Target, a DUF393 domain-containing protein from Nitrospinota: MPPIEKPLLIYDGDCQLCTRLVRRGQHITKDRVDYAPFQETAPRFPEIAQARFEASVQLVLPSGEIFEGAEAVFRTLAMVPGRGRALRCYRKIPGFAWLSEVGYRWVSRNRKTISAWTRWL

Starting design, a 64-residue minibinder: EEDFDELLDKLSDDEKIRVVGNALSLIALANDMPDDGDDDDEEFIKKVFKHKMKDIKEIIKKIQ

This is the structural model for those sequences.
Amino acid sequence: MPPIEKPLLIYDGDCQLCTRLVRRGQHITKDRVDYAPFQETAPRFPEIAQARFEASVQLVLPSGEIFEGAEAVFRTLAMVPGRGRALRCYRKIPGFAWLSEVGYRWVSRNRKTISAWTRWL
Amino acid sequence: EEDFDELLDKLSDDEKIRVVGNALSLIALANDMPDDGDDDDEEFIKKVFKHKMKDIKEIIKKIQ
């Protein structure tokens, strides 16, 4: 598998909420980060179990490092100058990471309901 | 390695609202403020975080 040249955020392409958030992320990060649905890209990353793709976004760096959940989101945003505060809080403030991942997991578990509530936005 | 699904399953609906609501509002605060590298902004977020953790402290003790 040739190494990737840019960070790659892998998301659930069948999730309407996820796709809407990815569009916003693409606008923010522009050409700094590539985005792909796991339905098209999972065979390229056999080290990531299908259940992990279904549970949360996955950020793959050119180094081979893989992040998921709230950390993946904050690291993706941190690639843009002026968007690194959430990641710094995640790394620096004891308990912030834990609370962020709890919040992320709740959103992920309720994504269908949240998508229905937010389609007018 | 915590199992966040197991943690969320242990909480009542009211406890979930308090924990998740605090988490989402803190994340929104961290993302909404421009990052100019000002330590005052990070210190402000740290203070808000301490208040939010205090608000949910008894819930956290229940699941430990």

The site is a mostly helical stretch of the target from F74 to R109. It offers hydrophobic side chains, including F96, W98, L99 and W106, alongside arginines at 85, 88, 105 and 109. All structures here are predicted, and every binding outcome is computed from them rather than measured. Each variant is built on the running best and compared with it, beginning with the starting design, which has no reliable pose on the target.

## Variant 1: F49->P

F49 sits in the binder's third helix, with no contacts that can be assigned yet. The predicted effect is negative, and the pose stays uncertain. Proline lacks a backbone NH and may disrupt this helix.

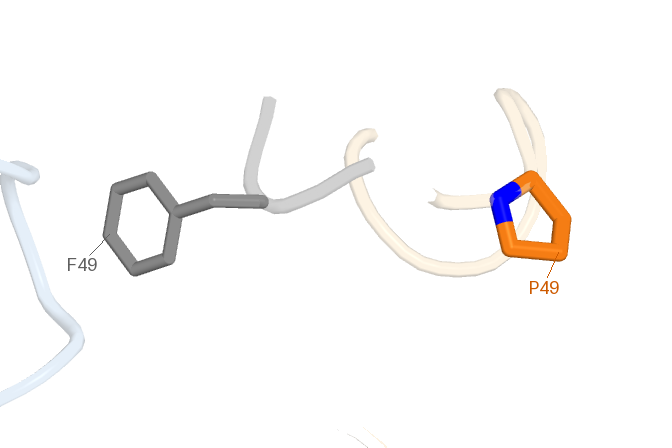
F49->P with the old binder overlaid on the new pose, old side chain gray and new orange; target residues, blue in these close-ups, are too distant to appear. Throughout, dashed lines are the polar contacts of just the one model drawn; the description keeps to bonds found in a majority of the models.

## Variant 2: D5->L

D5, in the binder's first helix, likewise has no known partner. Leucine gives a predicted loss. It removes a negative charge, but without a settled pose no contact can account for the result.

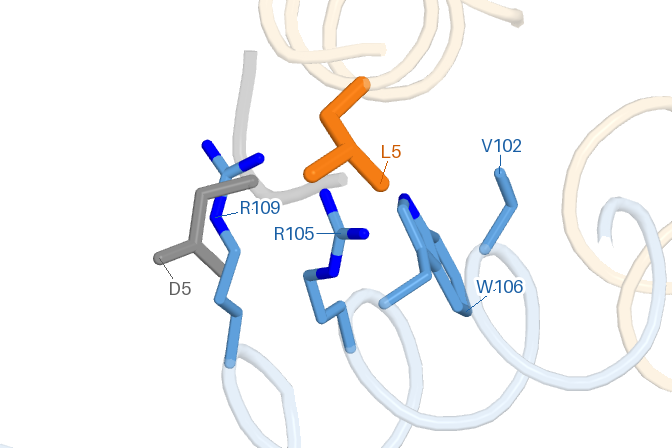
D5->L near target V102, R105, W106 and R109, with the old binder overlaid on the new pose.

## Variant 3: D5->T

The same unplaced aspartate becomes a small, neutral, polar residue. This variant is expected to be a weaker binder, and its placement is still unresolved. Both replacements remove the charge, which hints that it matters.

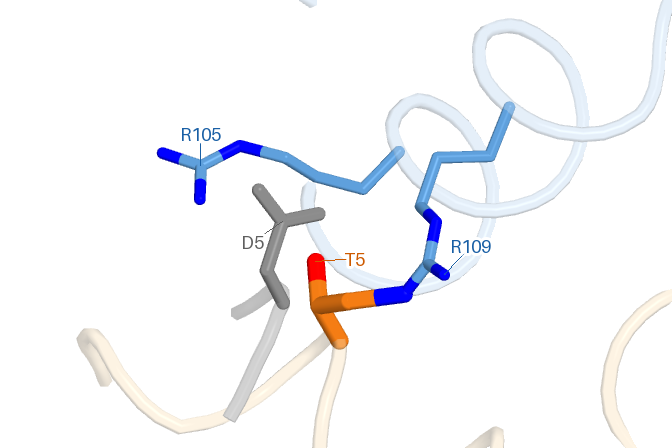
D5->T beside target R105 and R109.

## Variant 4: F4->P

F4 lies near the start of the first helix, also without assignable contacts. The predicted effect is positive, making this the running best. A pose now emerges, with P4 against target E101, V102 and R105. Proline is often tolerated in a helix's first turn and may help set where this one begins.

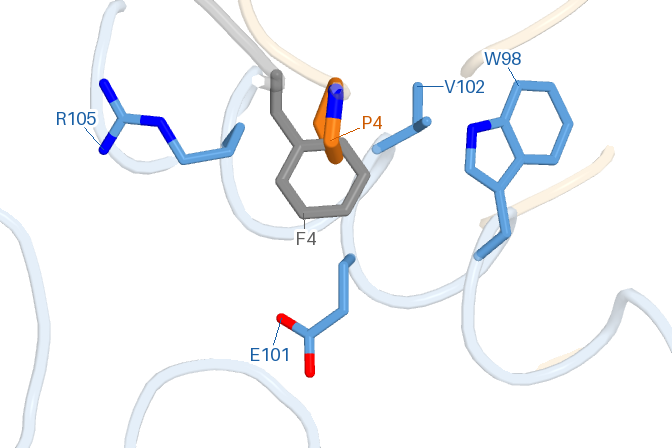
F4->P among target W98, E101, V102 and R105.

## Variant 5: E42->D

E42, in the third helix, forms salt bridges with target R88 and K92. Shortening it brings a predicted gain, and the substitution is kept. D42 pairs with R85 and R88. Binder D35 gains a hydrogen bond to the R85 backbone, while binder A30 loses its bond to R85. The shorter acid probably fits this arginine pair better.

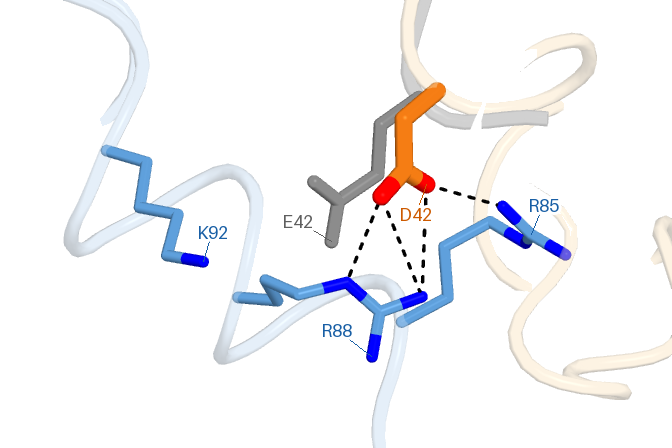
E42->D with target R85, R88 and K92.

## Variant 6: L8->Q and F49->Y

Binder L8 rests against target V102, R105, W106 and R109, while F49 covers I93 through F96 and L99. The result is a large predicted loss, and the pose becomes unreliable. Both substitutions put polar groups into packed positions, a plausible cost, though their shares cannot be separated.

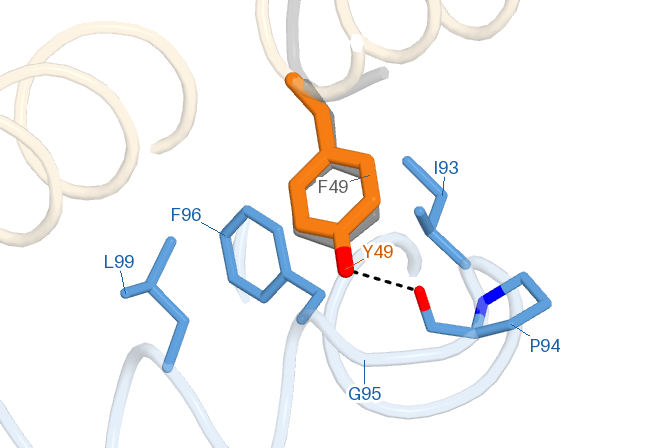
F49->Y with target I93, P94, G95, F96 and L99.

## Variant 7: K16->W and D42->Q

K16, in the second helix, only grazes target W106, and D42 bridges to R85 and R88. This variant is expected to be a much weaker binder, with no dependable pose. Glutamine cannot make those salt bridges and tryptophan adds considerable bulk, so either could be responsible.

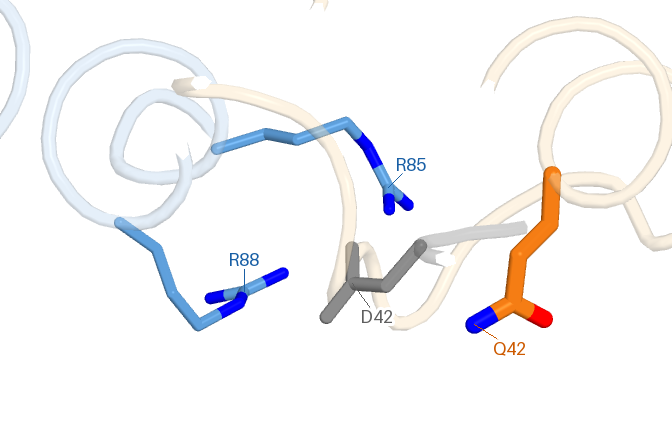
D42->Q near target R85 and R88, with the variant overlaid on the earlier pose.

## Variant 8: P4->E

P4 touches target E101, V102 and R105. Glutamate produces a predicted loss. It reaches the same three residues, but binder E1, E2 and I56 all lose contact with target W98. This suggests that proline helps position the binder's N-terminus.

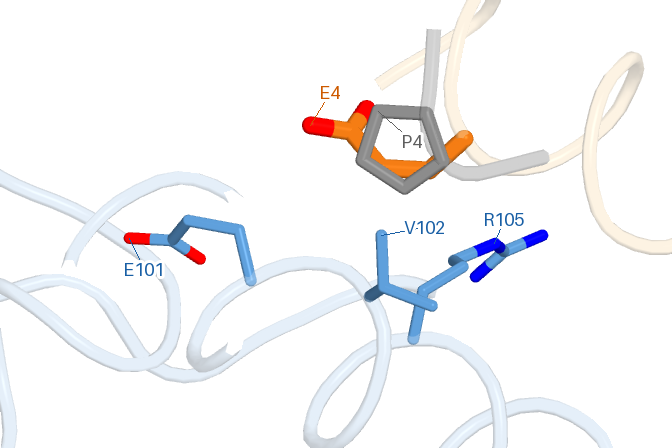
P4->E against target E101, V102 and R105.

## Variant 9: N31->L and M33->I

N31, late in the second helix, brushes target L77 and A86, and M33 in the following loop leans on R85. Their joint predicted effect is positive, and both carry forward. L31 packs against F74 and A86, while I33 keeps the R85 contact and adds a backbone hydrogen bond to it. Elsewhere, binder L24 meets G103 and W106, and D35 makes a backbone-to-backbone bond with G82. Leucine plausibly suits its nonpolar neighbors better than asparagine, but neither substitution is tested alone.

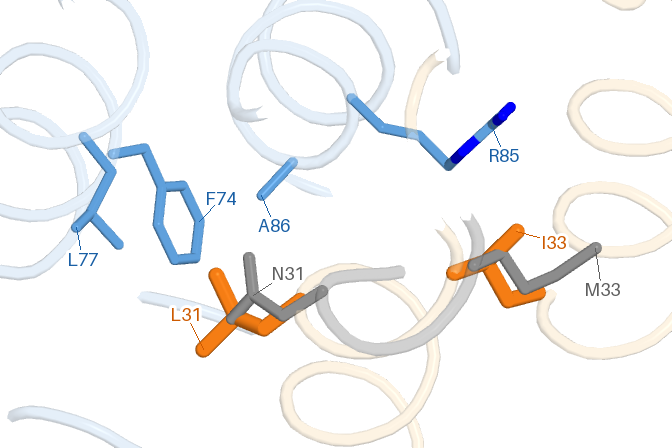
N31->L and M33->I with target F74, L77, R85 and A86.

## Variant 10: D35->R

Loop residue D35 bonds to the target G82 backbone, touches R85 and forms a salt bridge with R88. Reversing its charge causes a large predicted loss. The binder no longer has a clear placement, probably because the new arginine is repelled by the target's own.

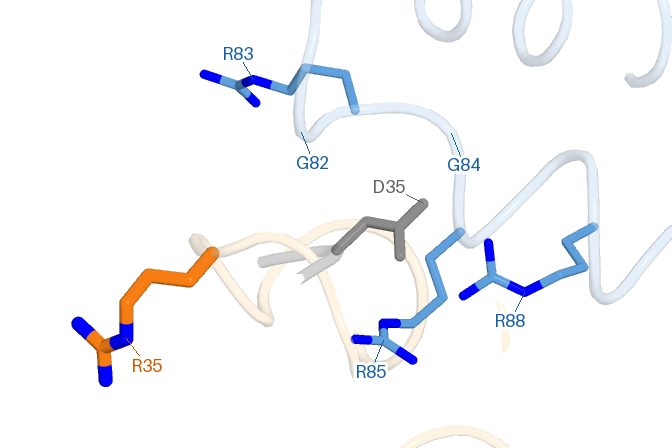
D35->R near target G82, R85 and R88, with the variant overlaid on the earlier pose.

## Variant 11: L7->M and I60->F

Binder L7 contacts target W98 and V102, and I60 meets W98 from the third helix. The predicted effect is strongly negative. M7 and F60 keep the same partners, so the contacts leave this unexplained. The longer or bulkier shapes may fit less well around W98.

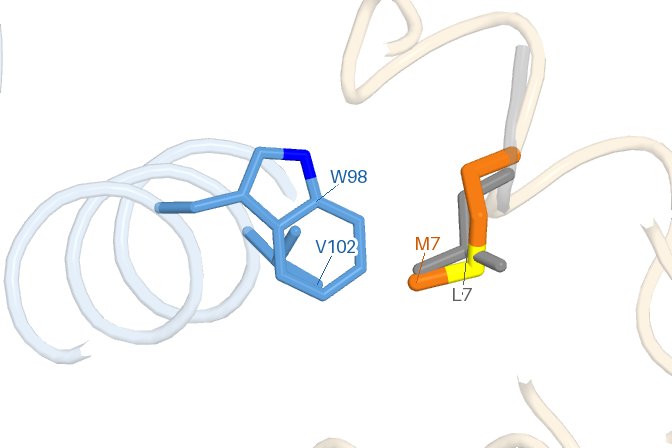
L7->M beside target W98 and V102.

## Variant 12: P34->S

P34 hydrogen-bonds to target R85 through its backbone. With serine, the design is expected to be a far weaker binder. The bond survives and binder D35 even gains a salt bridge to R85, so the contacts offer no explanation. Proline's rigidity may be what holds this loop in shape.

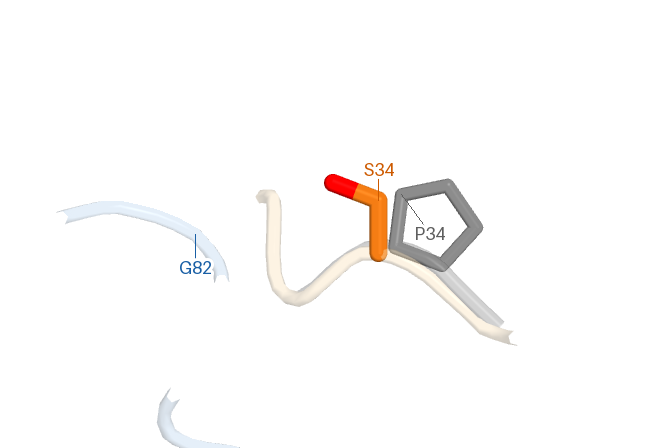
P34->S near target G82.

## Variant 13: V20->Y

V20, in the second helix, sits against target W106. A large predicted loss follows, and the pose cannot be trusted. Tyrosine is likely too big for the space valine fills beside the tryptophan ring.

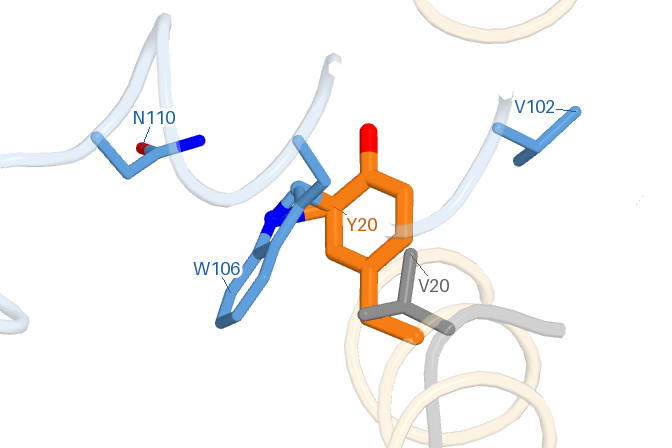
V20->Y with target V102, W106 and N110.

## Variant 14: E2->M

E2, in the binder's N-terminal tail, makes a backbone hydrogen bond to target W98. Methionine yields a predicted gain and joins the running best. The bond is unchanged and binder L8 loses its V102 contact, so the reason is unclear. An uncharged side chain may simply sit more comfortably near this hydrophobic surface.

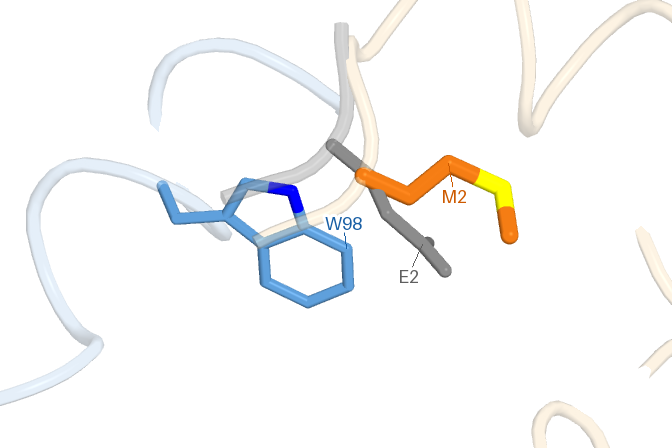
E2->M next to target W98.

## Variant 15: K16->R and I56->V

K16 now has no consistent target partner, while I56 packs against W98 and L99. This variant is expected to be a stronger binder and becomes the running best. R16 reaches W106, V56 retains only W98, and binder M53 picks up G95 and L99. Binder D35 loses contact with G84, and D36 loses a salt bridge to R85. Arginine can lie flat on an aromatic ring, and valine may leave room for M53, so either could contribute.

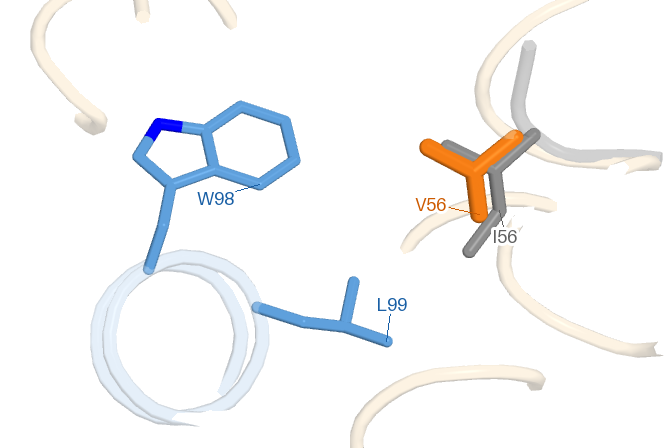
I56->V with target W98 and L99.

## Variant 16: R16->H

R16 lies against target W106. The predicted effect of histidine is negative. It scarcely reaches the ring, and binder M53 loses L99. Arginine's length and flat, charged tip seem to suit W106, which lysine also engages poorly.

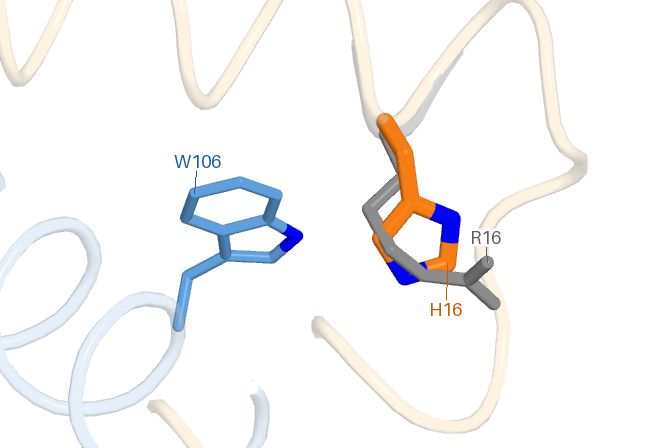
R16->H beside target W106.

## Variant 17: D5->G and L24->F

Binder D5 forms salt bridges with target R105 and R109, and L24 contacts G103, W106 and V107. Together the substitutions give a predicted loss. G5 keeps only a backbone hydrogen bond to R109, and F24 misses W106. Binder P4, R16 and L26 also lose R105, W106 and F96, respectively. Removing the charge fits the earlier losses at position 5, but phenylalanine may share the blame.

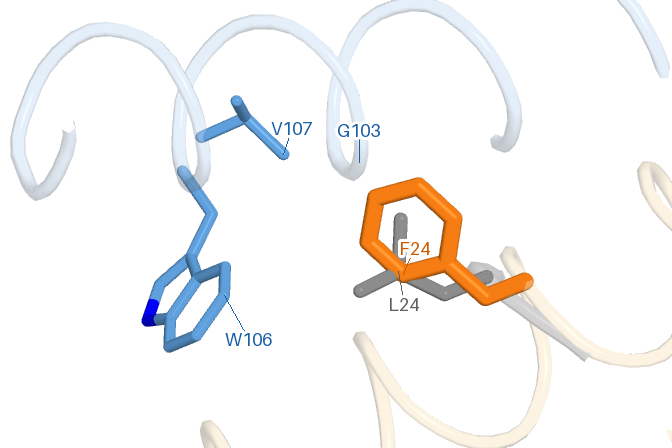
L24->F with target G103, W106 and V107.

## Variant 18: A30->W

A30, in the second helix, tucks against target A86. The predicted effect is strongly negative. W30 touches R85 and A86, and binder D41 gains contact with R85, but L31 loses F74 and A86, and R16 loses W106. The large ring probably pushes the helix out of position.

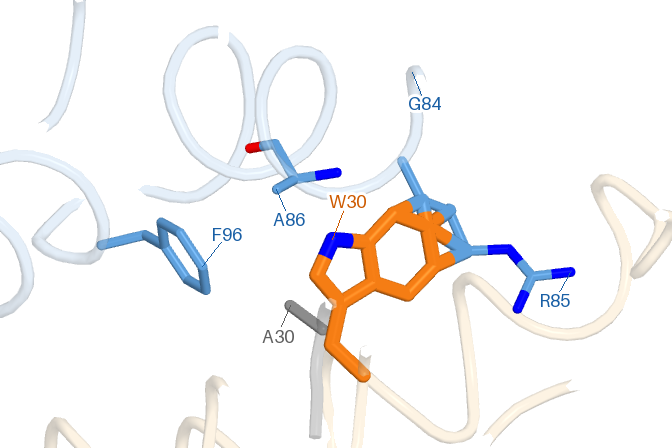
A30->W among target G84, R85, A86 and F96.

## What this target wants

The best design overall is variant 15, which carries E2->M, F4->P, K16->R, N31->L, M33->I, E42->D and I56->V. It has a confidently modelled interface and is expected to be a much stronger binder than the start.

Final sequence: EMDPDELLDKLSDDERIRVVGNALSLIALALDIPDDGDDDDDEFIKKVFKHKMKDVKEIIKKIQ

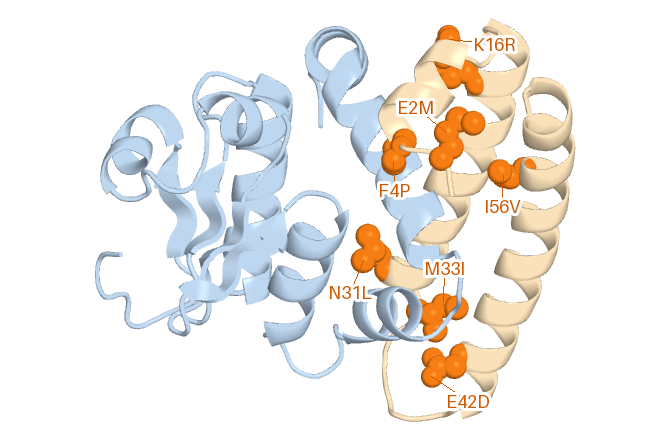
The final complex, with the target pale blue, the binder pale orange and side chains that differ from the start as orange spheres.

The predictions favor a closely fitted hydrophobic center. Binder L8, V20 and L24 surround target W106, with R16 alongside. L7, M53, V56 and I60 gather around target W98, F49 covers the I93 to F96 stretch, and A30 and L31 meet A86, with L31 also reaching F74. Most of these positions appear to want aliphatic side chains, with an aromatic at 49 and something small at 30.

At the edges, the predictions favor acids facing the target's arginines: binder D5 and D9 at the R105 and R109 pair, and D35, D41 and D42 at R85 and R88. They also favor proline at 4 and 34, probably to shape the backbone.

The clearest things to avoid are large aromatics at 20 or 30, a positive charge at 35 and a flexible serine at 34. Removing the acid at 42, adding polarity at 8 and 49, and reshaping 7 and 60 also accompany large predicted losses, though only in paired substitutions.